Mutating a minibinder against the transcriptional regulator MraZ

The surface of MraZ covered by this binder runs from a helical patch, across a short stretch of strand, to loops rich in charged side chains. The target is a transcriptional regulator from Alphaproteobacteria, and the 92-residue minibinder lays two helices against it. All the structures and binding effects described here come from computation, and none has been measured.

Target sequence: MFFGGYSGQAYSPAGDKGRFVLPPLFRKAVKESSEGRTLCLVKHDRWNCLTGFGLSRKNELDAQLDREEELAAQKGADFDRDMRAFQLFGFLEVPFDDSGRFVMPDHLKSLAQIEDGLYFQGAGRFFTIWAPQQLQAMGPEWESAKAACSNLVAEAEAKGRKK

Starting binder sequence: SAEQEARDERTFDASGARYLRMTSRYHREIVPLLDQYNALQANRGNLGDAEFRRRYADIFRRMFALQGAHNAEVAAFYAEFFRVDDEIVARR

This is the structural model for those sequences.
Amino acid sequence: MFFGGYSGQAYSPAGDKGRFVLPPLFRKAVKESSEGRTLCLVKHDRWNCLTGFGLSRKNELDAQLDREEELAAQKGADFDRDMRAFQLFGFLEVPFDDSGRFVMPDHLKSLAQIEDGLYFQGAGRFFTIWAPQQLQAMGPEWESAKAACSNLVAEAEAKGRKK
Amino acid sequence: SAEQEARDERTFDASGARYLRMTSRYHREIVPLLDQYNALQANRGNLGDAEFRRRYADIFRRMFALQGAHNAEVAAFYAEFFRVDDEIVARR
């Protein structure tokens, strides 16, 4: 397996009627992973953001499940494998068109408190998708990502306005 | 032509609305089962092992059945969505 993963940053303003665009950098990676125009989305376990990835990540989820079960056993902790499998494999498949346009499922928009545009941050095996105000609420270890997000939002707002 | 572009945009909007109805329905149907799972876990101490396992198996059987039905519906939707998008792209 030599899929290179997800890296970099991008920002996509909200489109008409709440449509969104998967930015070119992540669109390319997802198309390669999915062998098609399918974006996988799920709420992040801990943060007020979404996790995005292509279909090839399905092949990694069984190993992740096994490893989480092993770690729980080492700690003598209870582990509900069926519920965790349901969570890990419960991502939604979201089609996007040739231009990268897609519709965000309403419950994911609510869970991640998306009100406007989307900030995309590569994280290796997946990327995270943030409403900018949610990222800005994160702690100081996020300052580099917060700065990148602020710059990209300001750039997009400047391009959308003629003053 | 501007007339054709307007039709193509309406087609995309209709596909998007259909997709949203599908995912909203799935979410509405799965939430009660998740609630039943949480209630079962909260009641664990009041049940014998056999009864707990029976109810647990029933909940997950129903959850995975809903997920499978949703996945089949989405797959059929994808086939139509991509066919239409290919036609639009071919017309440019």
């Amino acid at each position: 397996m030599f899929f290179g993963g997800y890296s970099g940053q991008a920002y996509s303003p909200a489109g008409d009627k709440g449509r969104f665009v998967l930015p070119p950098l992540f669109r390319k990676a997802v198309k390669e992973s999915s062998e098609g125009r399918t974006l996988c989305l799920v709420k992040h376990d801990r943060w007020n953001c979404l996790t995005g990835f292509g279909l090839s990540r399905k092949n990694e989820l069984d190993a992740q499940l096994d490893r989480e079960e092993e770690l729980a056993a080492q700690k003598g902790a209870d582990f509900d494998r069926d519920m965790r499998a349901f969570q890990l494999f419960g991502f939604l498949e979201v089609p996007f068109d040739d231009s990268g346009r897609f519709v965000m499922p309403d419950h994911l928009k609510s869970l991640a408190q998306i009100e406007d545009g989307l900030y995309f941050q590569g994280a290796g095996r997946f990327f995270t998708i943030w409403a900018p105000q949610q990222l800005q609420a994160m702690g100081p270890e996020w300052e580099s990502a917060k700065a990148a997000c602020s710059n990209l939002v300001a750039e997009a707002e400047a391009k959308g306005r003629k003053k | 032509s501007a007339e054709q572009e307007a039709r193509d945009e309406r087609t995309f909007d209709a596909s998007g609305a259909r997709y949203l109805r599908m995912t909203s329905r799935y979410h509405r149907e799965i939430v009660p089962l998740l609630d039943q799972y949480n209630a079962l876990q909260a009641n664990r101490g009041n049940l014998g092992d056999a009864e707990f396992r029976r109810r647990y198996a029933d909940i997950f059987r129903r959850m995975f059945a809903l997920q499978g039905a949703h996945n089949a519906e989405v797959a059929a939707f994808y086939a139509e969505f991509f066919r239409v998008d290919d036609e639009i792209v071919a017309r440019r």

Each design makes one mutation in the best design so far, and the mutation is carried forward only if predicted binding improves.

1. F82W enlarges a ring on the binder's second helix that rests against target R37 and P95. Scored against the target, the variant shows no change in predicted affinity. The tryptophan only grazes target R37 and T38, so its extra surface seems to go unused. F82 stays.

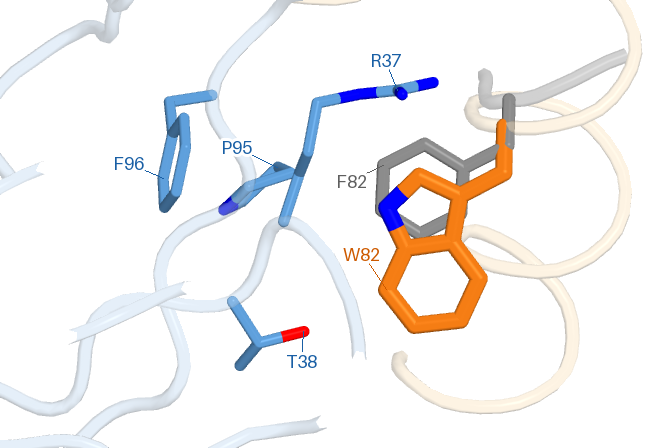
F82W beside target R37, T38, P95 and F96, with the old side chain in gray, the new one in orange and target residues in blue. The close-ups each come from a single predicted structure, whose polar contacts are dashed; the discussion ignores those that don't recur across predictions.

2. L34F replaces a first-helix leucine that just brushes target M83 and F86. Benchmarked against the best design so far, it ranks about equally for predicted binding. The phenylalanine sits more snugly against both residues, but closer contact here apparently adds little, and L34 remains.

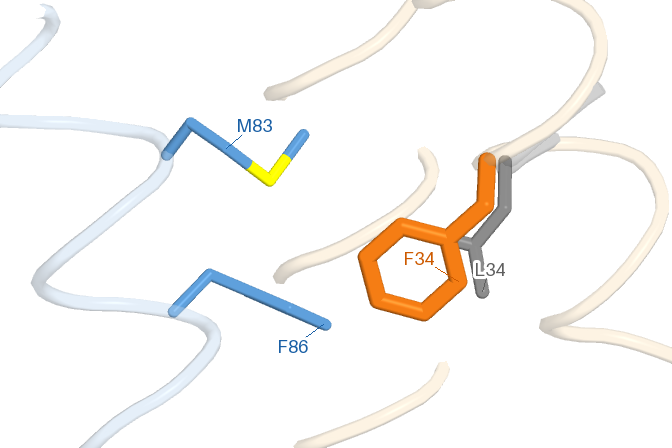
L34F with target M83 and F86.

3. F12Y adds a hydroxyl to a first-helix ring that touches target R19, D97 and R101. Predicted affinity increases. The tyrosine keeps only the D97 contact, while binder D13 settles against target K17 and binder T23 against target P105. A more polar ring may suit these charged loops, although no hydrogen bond from the hydroxyl appears to explain the gain. F12Y is carried forward.

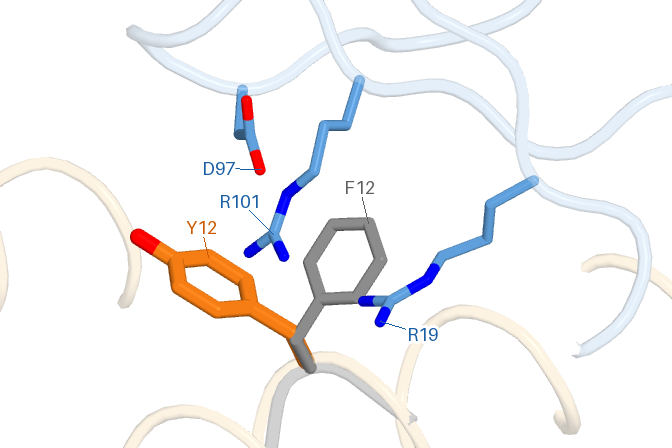
F12Y with target R19, D97 and R101.

4. F81R puts a flexible, positively charged side chain in place of a second-helix ring lying against target P95, F96 and D97. According to the structural model, it greatly decreases binding. The arginine finds no lasting partner. Binder D13 loses its salt bridge to target K17, and binder Y78 its hydrogen bond to the backbone of target E93, though binder Q67 gains one to the backbone of target F86. The ring probably serves as an anchor whose removal unsettles other contacts, and F81 is kept.

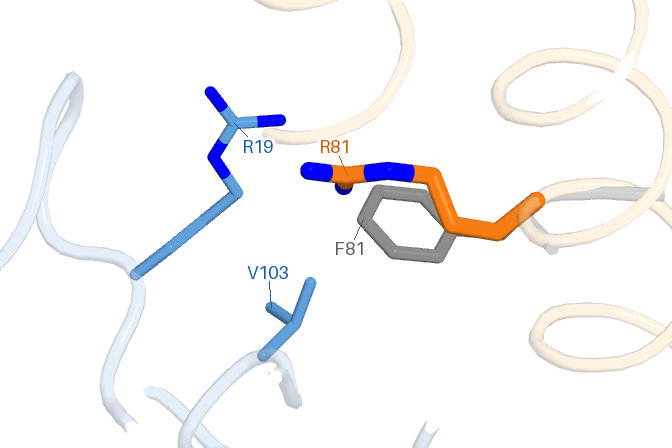
F81R, with the old binder laid onto the new pose and target R19 and V103 drawn.

5. Y26Q swaps a first-helix tyrosine that leans on target L92 for a smaller, polar side chain. Scoring shows essentially no change in predicted affinity. The glutamine makes no consistent contact and binder T23 leaves target P105, while binder F64 meets target D82. The L92 contact looks dispensable, but with nothing gained, Y26 stays.

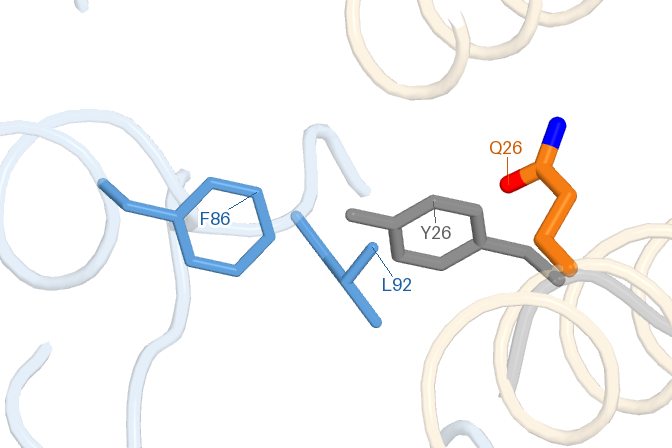
Y26Q with target F86 and L92.

6. Y56H changes a second-helix tyrosine that touches and hydrogen-bonds to target D80 and D82. The variant ranks about level with the best design so far for predicted binding. Histidine still bonds to D80 and touches D82, which may be enough, even though binder Q41 loses its bond to target D80 and binder D13 sits less closely against target K17. The mutation is set aside.

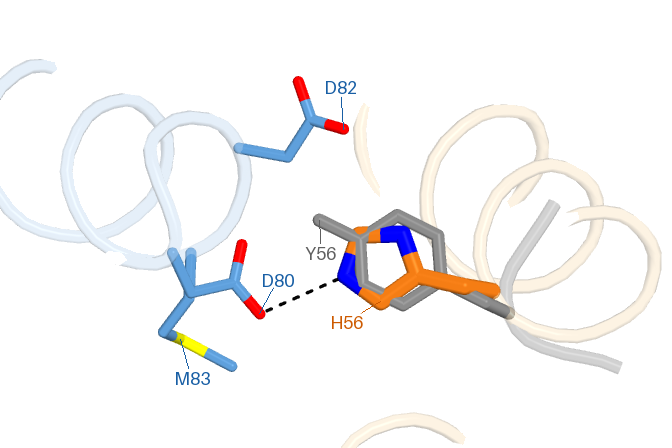
Y56H with target D80, D82 and M83.

7. Q67N shortens a second-helix side chain that rests on target F86, keeping its amide. Relative to the best design so far, computed affinity decreases. Asparagine still reaches F86, but binder F64 loses it, and binder T23 and Y26 leave target P105 and L92. New contacts from binder L20 to target P105 and binder L34 to target F86 evidently do not compensate. The shorter side chain may change how the helices seat, and Q67 is retained.

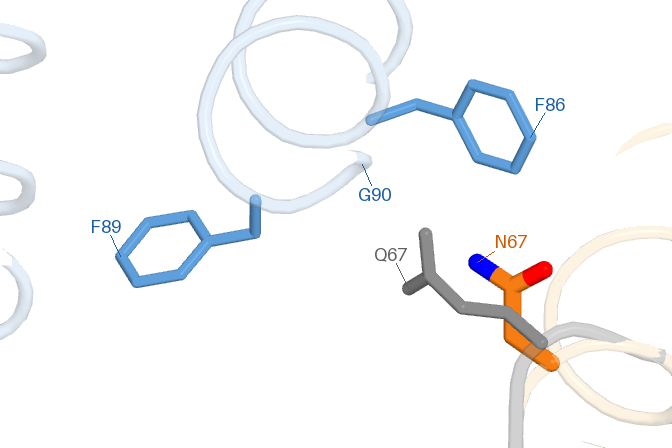
Q67N with target F86, F89 and G90.

8. N71K places a positive charge at a second-helix position that has no regular contact with the target. In the model, binding is essentially unaffected. The lysine skims target E93 without forming a salt bridge, so the opposite charges probably meet too loosely to matter. N71 remains.

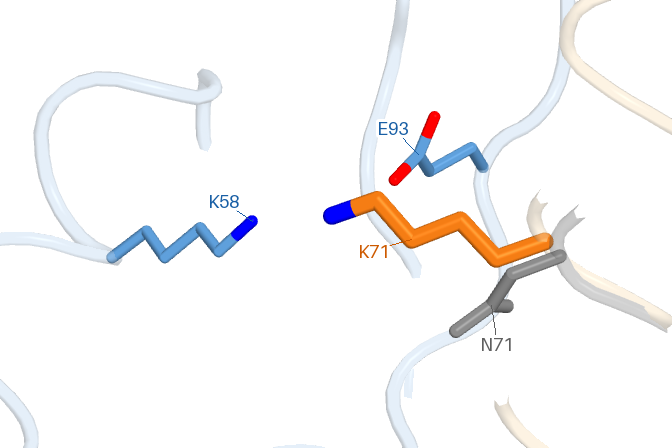
N71K with target K58 and E93.

9. Y78N trades a large second-helix ring for a small amide. The tyrosine touches target T38, E93 and P95 and hydrogen-bonds to the backbone of E93 and V94. Scored against the target, the variant shows a gain in predicted affinity. Asparagine keeps the E93 backbone bond and the P95 contact. Binder Y19 now reaches target V103, while binder T23 and Y26 part from target P105 and L92. A compact side chain may let the helix fit better along the target strand, though the contacts alone do not explain the gain. Y78N joins F12Y in the best design so far.

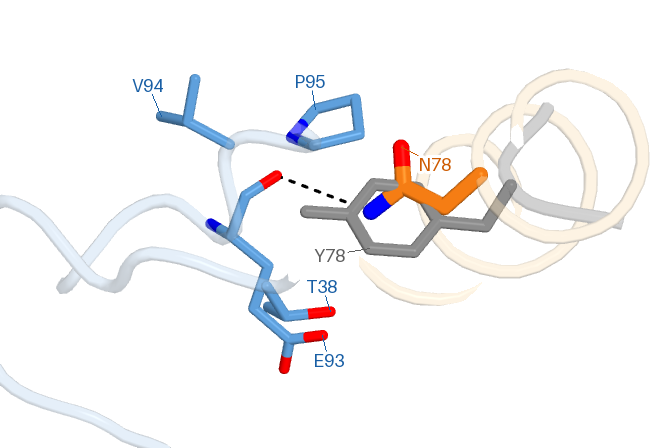
Y78N with target T38, E93, V94 and P95.

10. R92H alters the binder's last residue, which lies in a loop and makes only glancing contact with target S99. Against the best design so far, it ranks about the same for predicted binding. The histidine has no stable contact, suggesting that this tip contributes little. R92 stays.

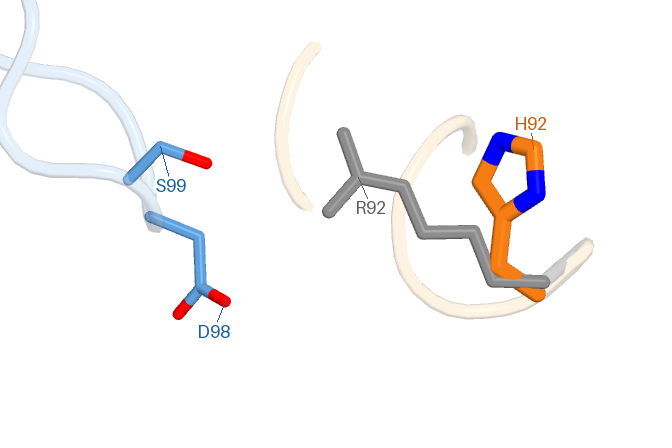
R92H with target D98 and S99.

11. F81L replaces the ring lying along target P95, F96 and D97 with a smaller, branched hydrophobic side chain. Predicted affinity decreases. Leucine holds only P95, and binder N78 loses its bond to the backbone of target E93. Binder T23 regains target P105, and binder D85 no longer sits close to the like charge of target D97, but neither change makes up the loss. Hydrophobicity alone seems insufficient without the breadth of a ring, so F81 is kept.

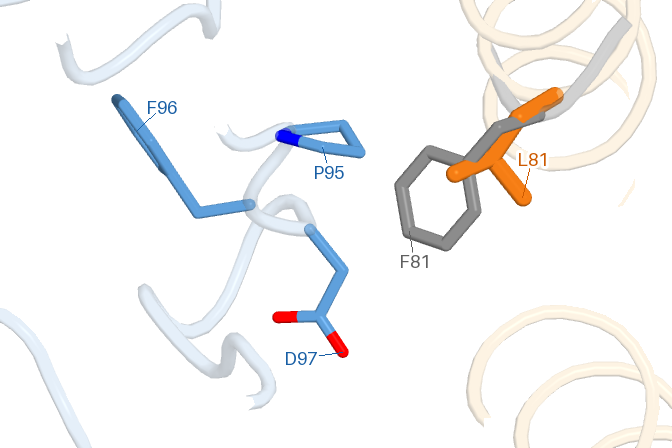
F81L with target P95, F96 and D97.

12. F82W returns, now in the F12Y/Y78N binder, where the phenylalanine still touches target R37 and P95. According to the model, it leaves binding about where it was. This time tryptophan nestles against target R37, T38 and P95 and hydrogen-bonds to the R37 backbone, while binder Y12 loses target D97. These changes may offset each other, and the mutation is not carried forward.

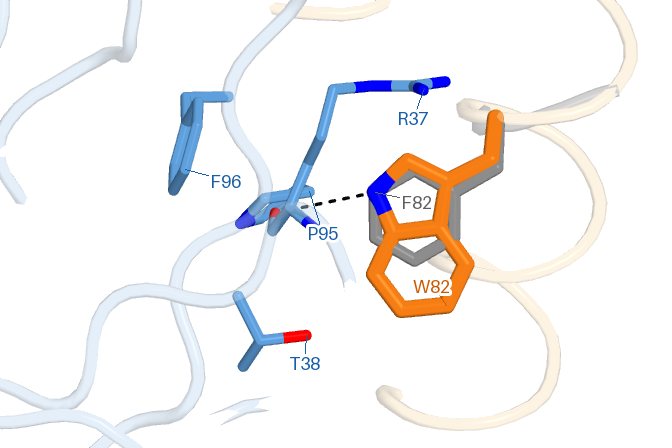
F82W with target R37, T38, P95 and F96.

13. M63L exchanges a second-helix methionine resting on target F86 for a branched side chain of similar size. Scoring finds no real change in predicted affinity. Leucine keeps that contact, so either hydrophobic residue appears to serve. Elsewhere, binder Y26 regains target L92 and binder Q67 bonds to the backbone of target F86, while binder Y56 loses its bond to target D82. M63 remains.

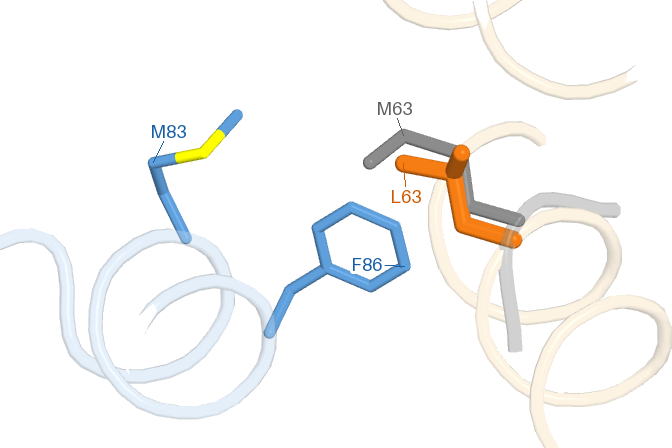
M63L with target M83 and F86.

14. F81Y adds a hydroxyl to the ring that meets target P95, F96 and D97. Benchmarked against the best design so far, it ranks about equally for predicted binding. Tyrosine preserves the same contacts. Taken with the arginine and leucine results, this suggests that the aromatic ring is what counts. F81 stays.

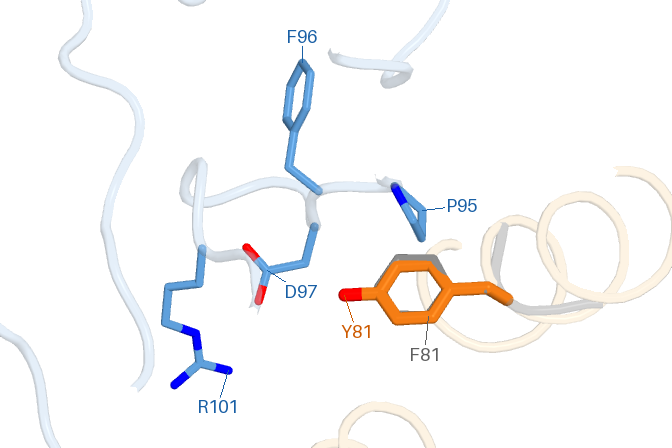
F81Y with target P95, F96, D97 and R101.

15. Q67M replaces the glutamine touching target F86 with a nonpolar side chain of similar length. Predicted affinity is maintained. Methionine contacts target F86 and F89, and binder F64 picks up target A85. Since the shorter asparagine fares worse, reach probably matters more here than polarity. Q67 is retained.

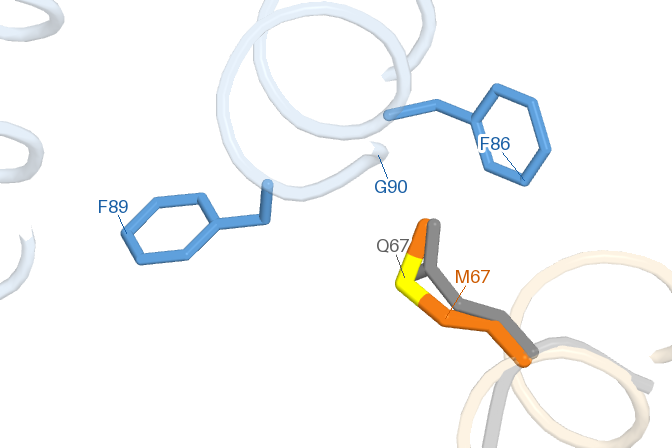
Q67M with target F86, F89 and G90.

The best design overall is F12Y/Y78N. It ranks far above the start for predicted binding, and its interface is modelled with confidence.

Final binder sequence: SAEQEARDERTYDASGARYLRMTSRYHREIVPLLDQYNALQANRGNLGDAEFRRRYADIFRRMFALQGAHNAEVAAFNAEFFRVDDEIVARR

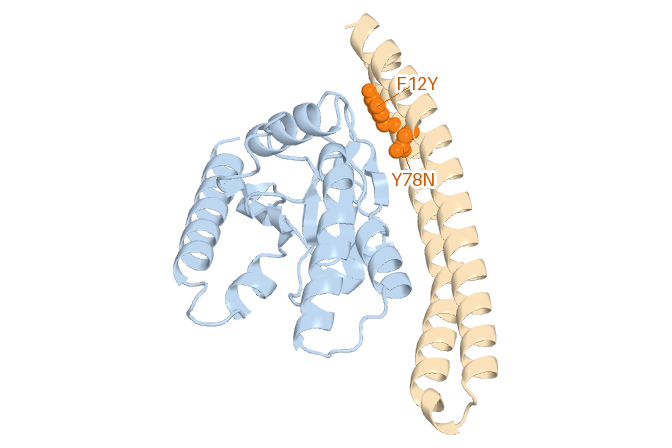
The whole final complex, with the target in pale blue, the binder in pale orange and the F12Y/Y78N side chains as orange spheres.

The predictions favor an aromatic ring, phenylalanine or tyrosine, at binder position 81 to cover target P95, F96 and D97. Nearby, they prefer asparagine to tyrosine at binder position 78, where it joins binder Y19 in bonding to the backbone of target E93. Facing the charged loops, tyrosine is favored over phenylalanine at binder position 12. The final model also pairs binder E9 and D13 with the target's K17, R19 and R101 cluster, and binder D85 and D86 with target R37, though no mutation tests these acidic residues.

On the helical patch, binder I30, M63, F64 and Q67 surround target F86. The predictions favor a long side chain, glutamine or methionine, at binder position 67, and accept methionine or leucine at 63 and tyrosine or histidine at 56, opposite target D80. They give no reward for more bulk at binder positions 34 or 82. What they suggest avoiding is a shortened side chain at 67 and loss of the ring at 81, above all to arginine.